Side-chain swaps in a minibinder against ureidoglycolate hydrolase

The target was ureidoglycolate hydrolase from Cyanophyceae, possibly a single domain of it: MGDLQDLIASTLTPAAFAPFGFVIQPQPDADPWQPGDAELHFRGGPPRLYLMTLPPRGLALSELARHRLVSQALGAIDSPDWFLVVARPDHPADRPFDPATDLHAFRIPSRRLVVLHPGTWHAGPLFEGPGERVFLNLESRTTNLDDRTLLPIGGSGRCVVVSDAAVGRH

The starting design was a 73-residue minibinder: MNIDDMTREEQIEFTEERIADTAAQIQRLVDALAAERASSNADPEAIQSIEEQILSYRFYKRFLEEELAELQA

Computed backbone of the complex, before any changes:
């Protein structure tokens, strides 16, 4: 049992991310709905779309959060790769995460959004310094008031995301 | 609104509604996939995108079904 375990990040792909949500990639501008568009679910309040300025808190994490009423969207506005750690929506809220089996780390390139299934557990955006970064966040106006559940990593442990960039392949 | 503030019966109804909505979306995507595959100008990237969306919705539907089963147990 290590309190600080490595989570090897995979580069984001839609197939690998599918249990957790959708990946939105750039596509030609078109009027009708396109297959690359995500259908969004909102209950419990109107959508809230905003830009978050976040300090660099590093790649370590000790807990994940979930939102069960909304399809949360996240993406970097003006920065290079960033990281997100996720767990399946069906992970029970009363069983702390086992990093080896329950947690999945993704390296997320620029020009992508992720849209989480309602209930997907997540930690992030995770990134290293030196500067602050800006992220698009879509949720509801009340998500952080009445639709946020936190759950720790087991054994009071912490994980550190390790990039797959040194290996460079997927 | 917080799901945990709902009664068990309200949570069941909410979850059933979400399952039905997700199933309808899957069916729309299945129909779109069939139409794209039948097209004389079928686009492999469009096919892949539709398949990836279906996969994501099927995972979500499965999560909802598991949650419904727990609520009804």
């Amino acid at each position: 049992m290590g309190d600080l375990q490595d989570l090897i990040a995979s580069t984001l792909t839609p197939a690998a991310f599918a249990p957790f949500g959708f990946v939105i990639q750039p596509q030609p501008d078109a009027d009708p709905w396109q297959p690359g568009d995500a259908e969004l679910h909102f209950r419990g309040g109107p959508p809230r779309l905003y830009l978050m300025t976040l300090p660099p808190r590093g790649l370590a994490l000790s807990e994940l959060a979930r939102h069960r009423l909304v399809s949360q969207a996240l993406g970097a506005i003006d920065s290079p790769d960033w990281f997100l750690v996720v767990a399946r929506p069906d992970h029970p809220a009363d069983r702390p995460f086992d990093p080896a089996t329950d947690l999945h780390a993704f390296r997320i390139p620029s020009r992508r959004l992720v849209v989480l299934h309602p209930g997907t557990w997540h930690a992030g955006p995770l990134f290293e310094g030196p500067g602050e970064r800006v992220f698009l966040n879509l949720e509801s106006r009340t998500t952080n008031l009445d639709d946020r559940t936190l759950l720790p990593i087991g054994g009071s442990g912490r994980c550190v995301v390790v990039s797959d960039a040194a290996v460079g392949r997927h | 609104m917080n799901i945990d503030d709902m009664t068990r019966e309200e949570q069941i109804e909410f979850t059933e509604e979400r399952i039905a909505d997700t199933a309808a979306q899957i069916q729309r995507l299945v129909d779109a996939l069939a139409a794209e595959r039948a097209s004389s100008n079928a686009d492999p990237e469009a096919i892949q995108s539709i398949e990836e969306q279906i996969l994501s919705y099927r995972f979500y539907k499965r999560f909802l079904e598991e949650e419904l089963a727990e609520l009804q147990a």

The binder's second helix lay across target residues Ala18, Pro19, Phe22, His117 and Pro118. Its first helix and N-terminal loop faced a more charged stretch of the target, around Glu39, Arg43 and Arg68. Each variant was made from the running best and compared with it. All structures and outcomes here are model predictions, untested by experiment.

The first swap, F63M, replaced a binder ring that rested against target Pro89 and Asp90. It was predicted to be very harmful. The variant could not be placed reliably on the target, so new contacts were unknown, but a flexible methionine may be a poor substitute for a flat ring beside proline.

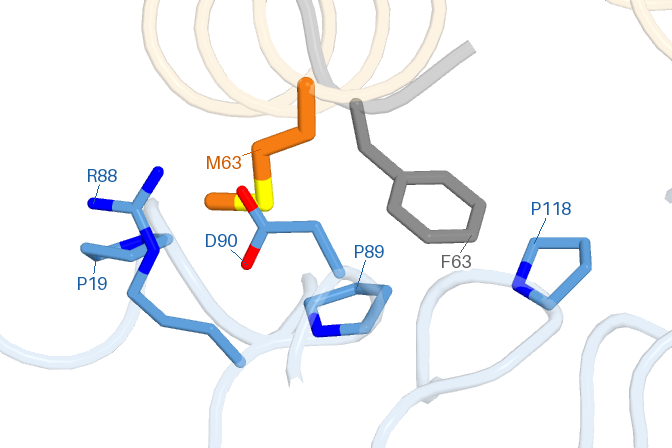
F63M near target Pro89 and Asp90, with the old side chain in gray, the new in orange and target residues in blue. Here and below, any dashes link polar atoms that lie close in one sampled model; the description keeps to bonds found in a majority of the models.

I50K, Y60S and E66A came together. Binder Ile50 had touched target Pro35, Tyr60 had lain against target His117 and Pro118, and Glu66 had sat near the like charge of target Asp90. The variant ranked lower and had no dependable pose. Lost packing at position 50 or 60 was a plausible cause, though the swaps could not be separated.

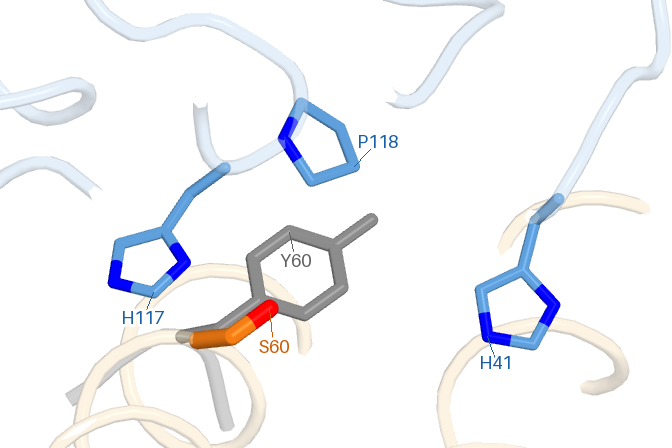
Y60S beside target His41, His117 and Pro118.

S56T added a methyl group to a serine that touched target Ala18 and Phe22, hydrogen-bonded to the backbone of Gly21 and used its own backbone to bond to His117. The swap was computed to be unfavorable, and the binder's placement became uncertain. So closely surrounded a position probably had little room for a branched side chain.

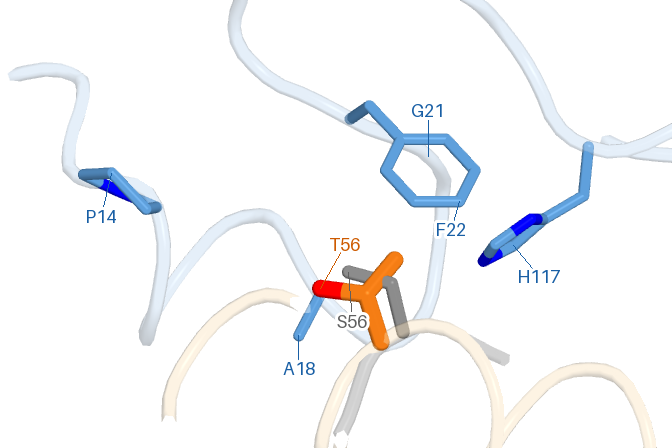
S56T among target Ala18, Gly21, Phe22 and His117.

L55Q and Y57R replaced a leucine lying on target Ala18 and a tyrosine that met target Phe22 and bonded to the backbone of Glu39. This variant was a far poorer predicted binder. No trustworthy pose emerged, perhaps because two nonpolar contacts had been handed to polar side chains at once.

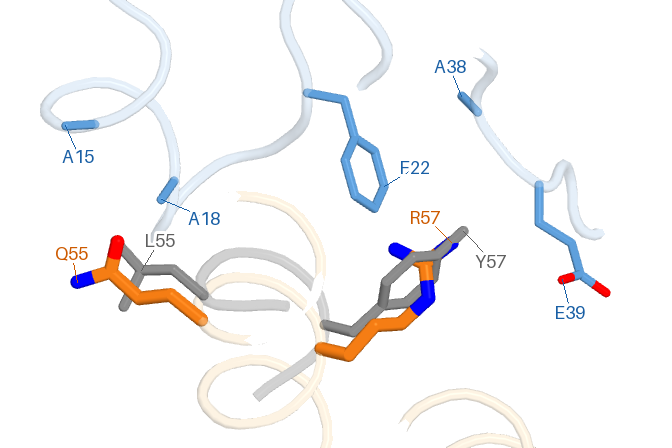
L55Q and Y57R laid onto the earlier design's pose, near target Ala18, Phe22 and Glu39.

E52T exchanged a glutamate touching target Pro14 for a shorter, neutral residue, and the ranking stayed about the same. Binder Thr52 still touched Pro14, suggesting that this contact did not require a charge. The starting design remained the running best.

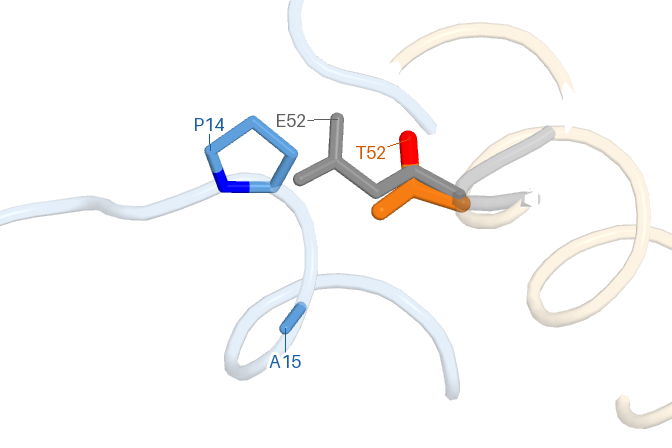
E52T beside target Pro14 and Ala15.

F14H altered a first-helix ring that contacted target Arg43 and Leu69. It was predicted to be harmful. Binder His14 kept only the Arg43 contact, and elsewhere binder Met1 lost its backbone hydrogen bonds to the target. The smaller, more polar ring probably covered the leucine less well.

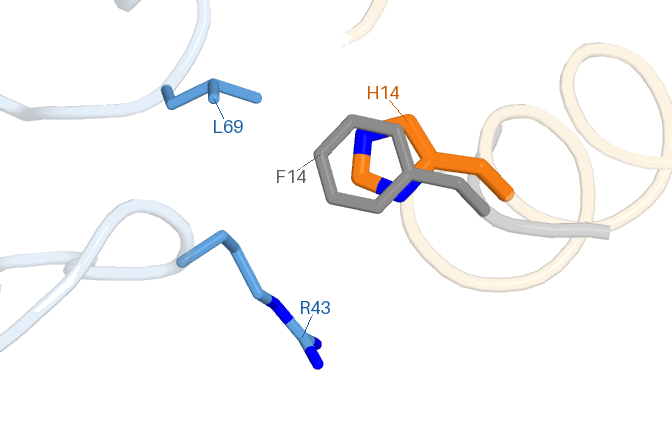
F14H with target Arg43 and Leu69.

E52D shortened the glutamate on target Pro14 while preserving its charge. The variant ranked higher and became the running best. Binder Asp52 touched the same proline, and no new contact explained the gain. Since threonine had made no difference, shortness and negative charge may have mattered in combination.

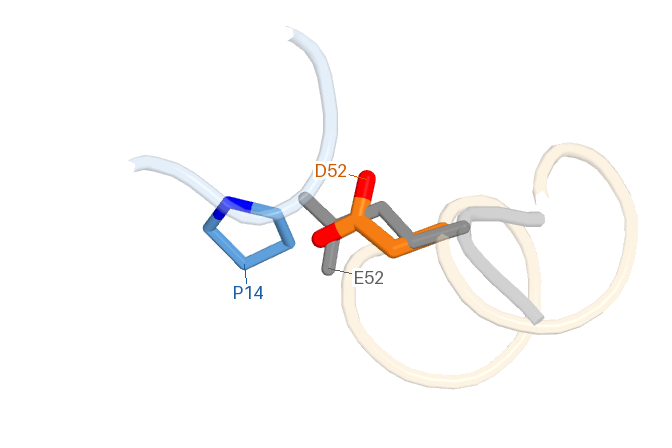
E52D next to target Pro14.

The next variant combined N2R, I3Q and F59I. Binder Asn2 had hydrogen-bonded to target Asp146, Ile3 had touched target Arg68 and Leu69, and Phe59 had covered target Ala18 and Pro19. The set was computed to be unfavorable. Binder Arg2 found no stable partner and Gln3 retained only Leu69, whereas Ile59 kept both neighbours. This pointed toward a loosened N-terminal loop, without clearing F59I.

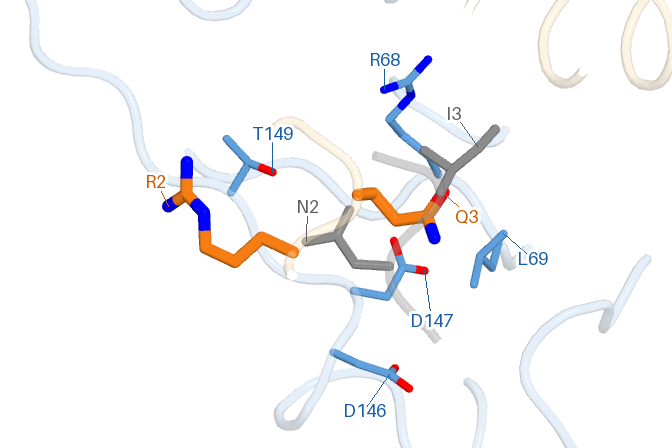
N2R and I3Q near target Arg68, Leu69 and Asp146.

A32L enlarged an alanine that only grazed target Pro35. The swap was predicted to be harmless but offered no advantage, and it was not kept. Binder Leu32 reached target Trp33, so an added hydrophobic contact did not by itself improve the design.

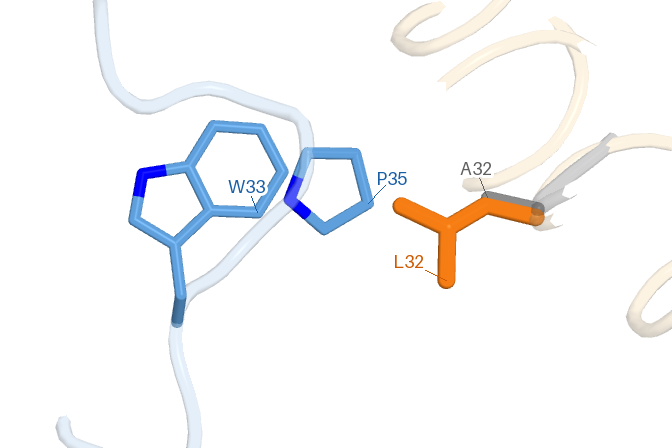
A32L beside target Trp33 and Pro35.

Y57E removed the ring that lay on target Phe22 and bonded to the backbone of Glu39. The result was a poorer predicted binder. Binder Glu57 formed a hydrogen bond with target His41 but left Phe22, and the polar contact apparently did not repay the lost aromatic packing.

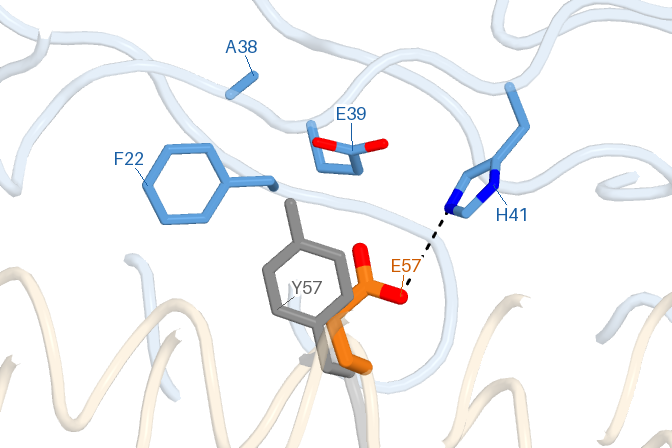
Y57E with target Phe22, Glu39 and His41.

A24R and E70R placed arginines at two positions with no lasting target contact. Together they were predicted to be helpful, and both were carried forward. Binder Arg24 still had no steady partner, Arg70 just brushed target Asp90, and Glu67 lost its salt bridge to target Arg68. These contacts explained little, although a more positive binder surface may have suited the acidic Asp90.

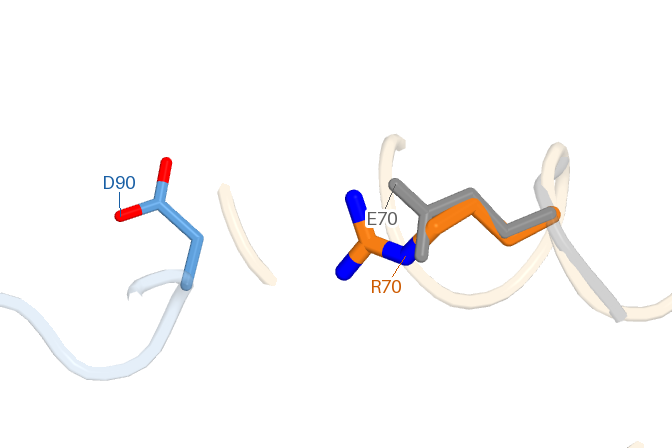
E70R near target Asp90.

I3V trimmed the loop residue that touched target Arg68 and Leu69. This variant was a better predicted binder and became the running best. Binder Val3 kept only Arg68, but Asn2 gained hydrogen bonds to target Thr149 and the backbone of Arg148, and binder Asp4 gained a salt bridge to target Arg66. The smaller side chain may have let the loop settle into these bonds, outweighing contacts lost by binder Arg18.

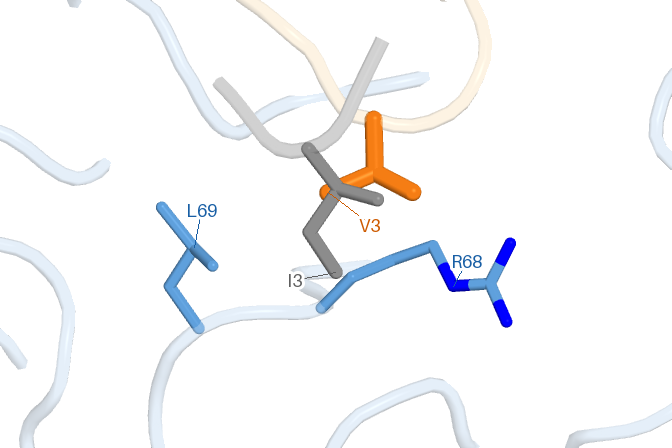
I3V beside target Arg68 and Leu69.

R18M was then paired with S56D. Binder Arg18 had bonded to the backbone of target Arg68 while sitting near the like-charged Arg43, and binder Ser56 had hydrogen-bonded to target Ala18, Gly21 and His117. The pair ranked far lower, with no reliable placement. A carboxylate would be expected to fit badly against backbone carbonyls in the serine's tight site, but this variant alone could not apportion the loss.

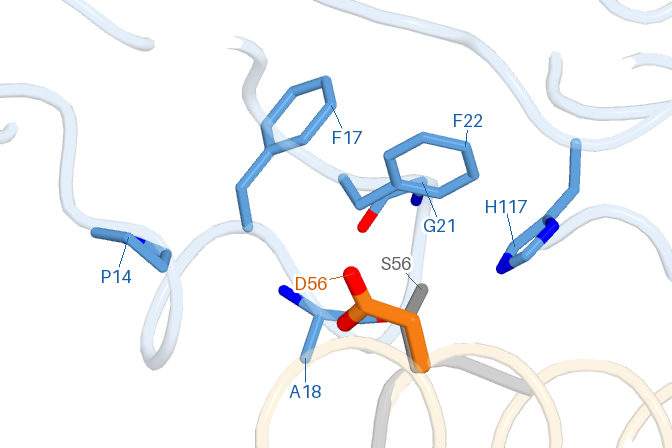
S56D laid onto the earlier design's pose, among target Ala18, Gly21, Phe22 and His117.

D21E, Q25P and A46I followed. Of the old binder residues, only Gln25 had a steady contact, with target Glu39. The combination was computed to be favorable, and all three swaps entered the running best. Binder Glu21 formed a salt bridge with target Arg43 as binder Glu17 lost its own, while Pro25 scarcely reached Glu39 and Ile46 had no stable partner. The longer acid's reach was a possible reason, but no swap was isolated, and proline ordinarily strains a helix.

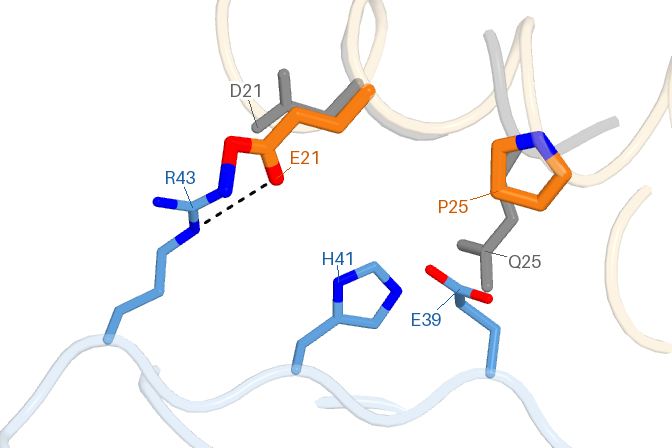
D21E and Q25P near target Glu39, His41 and Arg43.

Y57H changed the tyrosine that now lay against target Phe22 and Glu39 and bonded to His41. The variant ranked about level with the running best and was not adopted. Binder His57 lost the hydrogen bond but preserved the packing. Taken with Y57E, this suggested that a ring mattered more here than the bond.

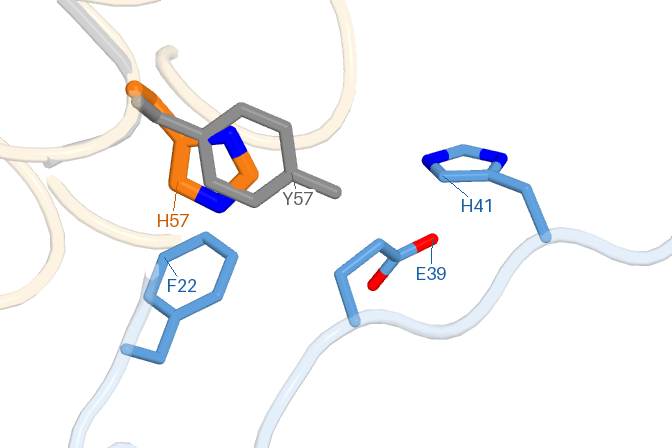
Y57H with target Phe22, Glu39 and His41.

T7S altered a loop threonine with no persistent target contact. It was computed to be neutral, and threonine was retained. Binder Ser7 likewise had no partner, as expected for a conservative swap away from the interface.

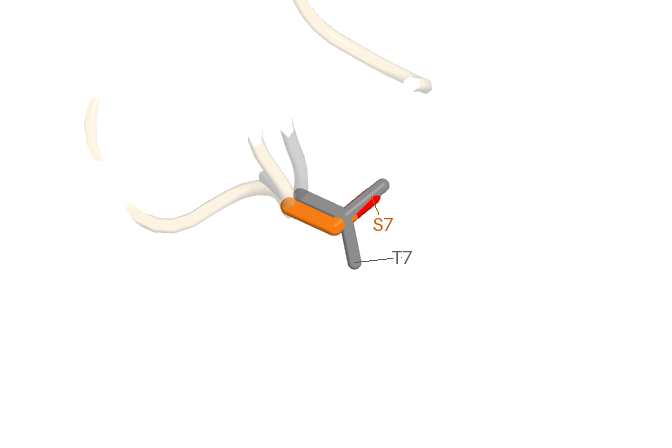
T7S, with no target residue close enough to be drawn.

R18M was also made alone, replacing an arginine that by then pressed against target Arg43 despite their shared charge. It was predicted to be harmless, and the running best stood. Binder Met18 touched target Arg43 and Pro118, and binder Glu17 regained its salt bridge to Arg43. This tolerance implicated S56D in the earlier pair's large drop, although the surrounding design had since changed.

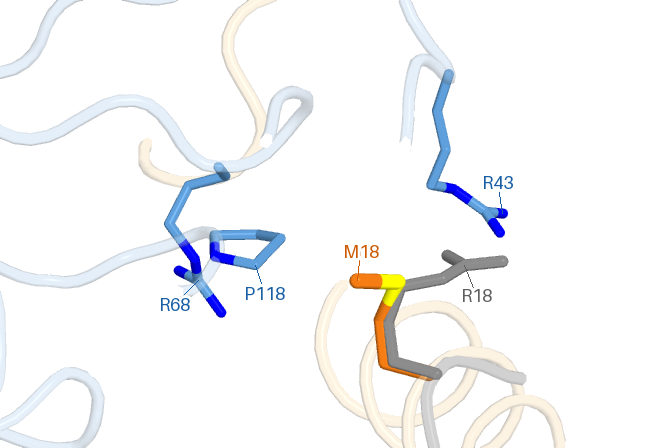
R18M among target Arg43, Arg68 and Pro118.

The overall best design carried I3V, D21E, A24R, Q25P, A46I, E52D and E70R. It ranked far higher than the start and had a confidently predicted interface.

Its sequence was: MNVDDMTREEQIEFTEERIAETARPIQRLVDALAAERASSNADPEIIQSIEDQILSYRFYKRFLEEELARLQA

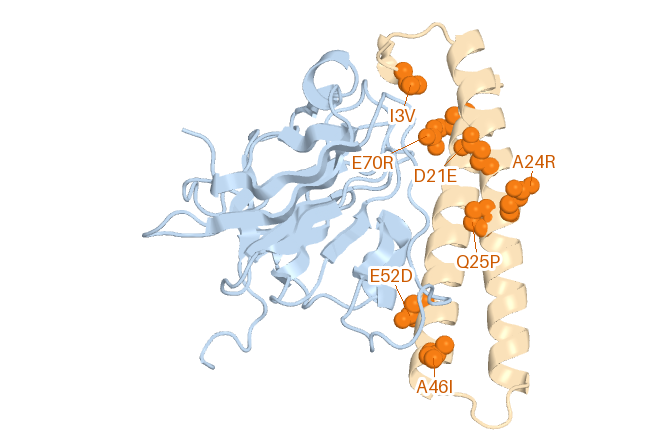
The whole final complex, with the target in pale blue, the binder in pale orange and side chains that differ from the start as orange spheres.

Overall, the predictions favored a binder whose second helix presented rings around a small polar residue. Binder Phe63 lay against target Pro89, and position 57 accepted tyrosine or histidine against target Phe22. Binder Ser56 fitted among target Ala18, Gly21 and His117, while aspartate was preferred at position 52, beside target Pro14. Binder Ile50, Leu55, Phe59 and Tyr60 supplied further packing and seemed worth preserving, though they were changed only in combination with other swaps.

On the charged side of the site, the predictions favored phenylalanine at binder position 14 against target Leu69, and a compact valine at position 3, with Asn2 and Asp4 bonding to target Thr149, Arg66 and Arg68. An acid facing target Arg43 and an arginine near target Asp90 each belonged to a favorable set of swaps, without individual proof. The swaps to avoid were those that removed the ring at binder position 57 or 63, put a polar ring at 14, or introduced branching, and probably charge, at 56.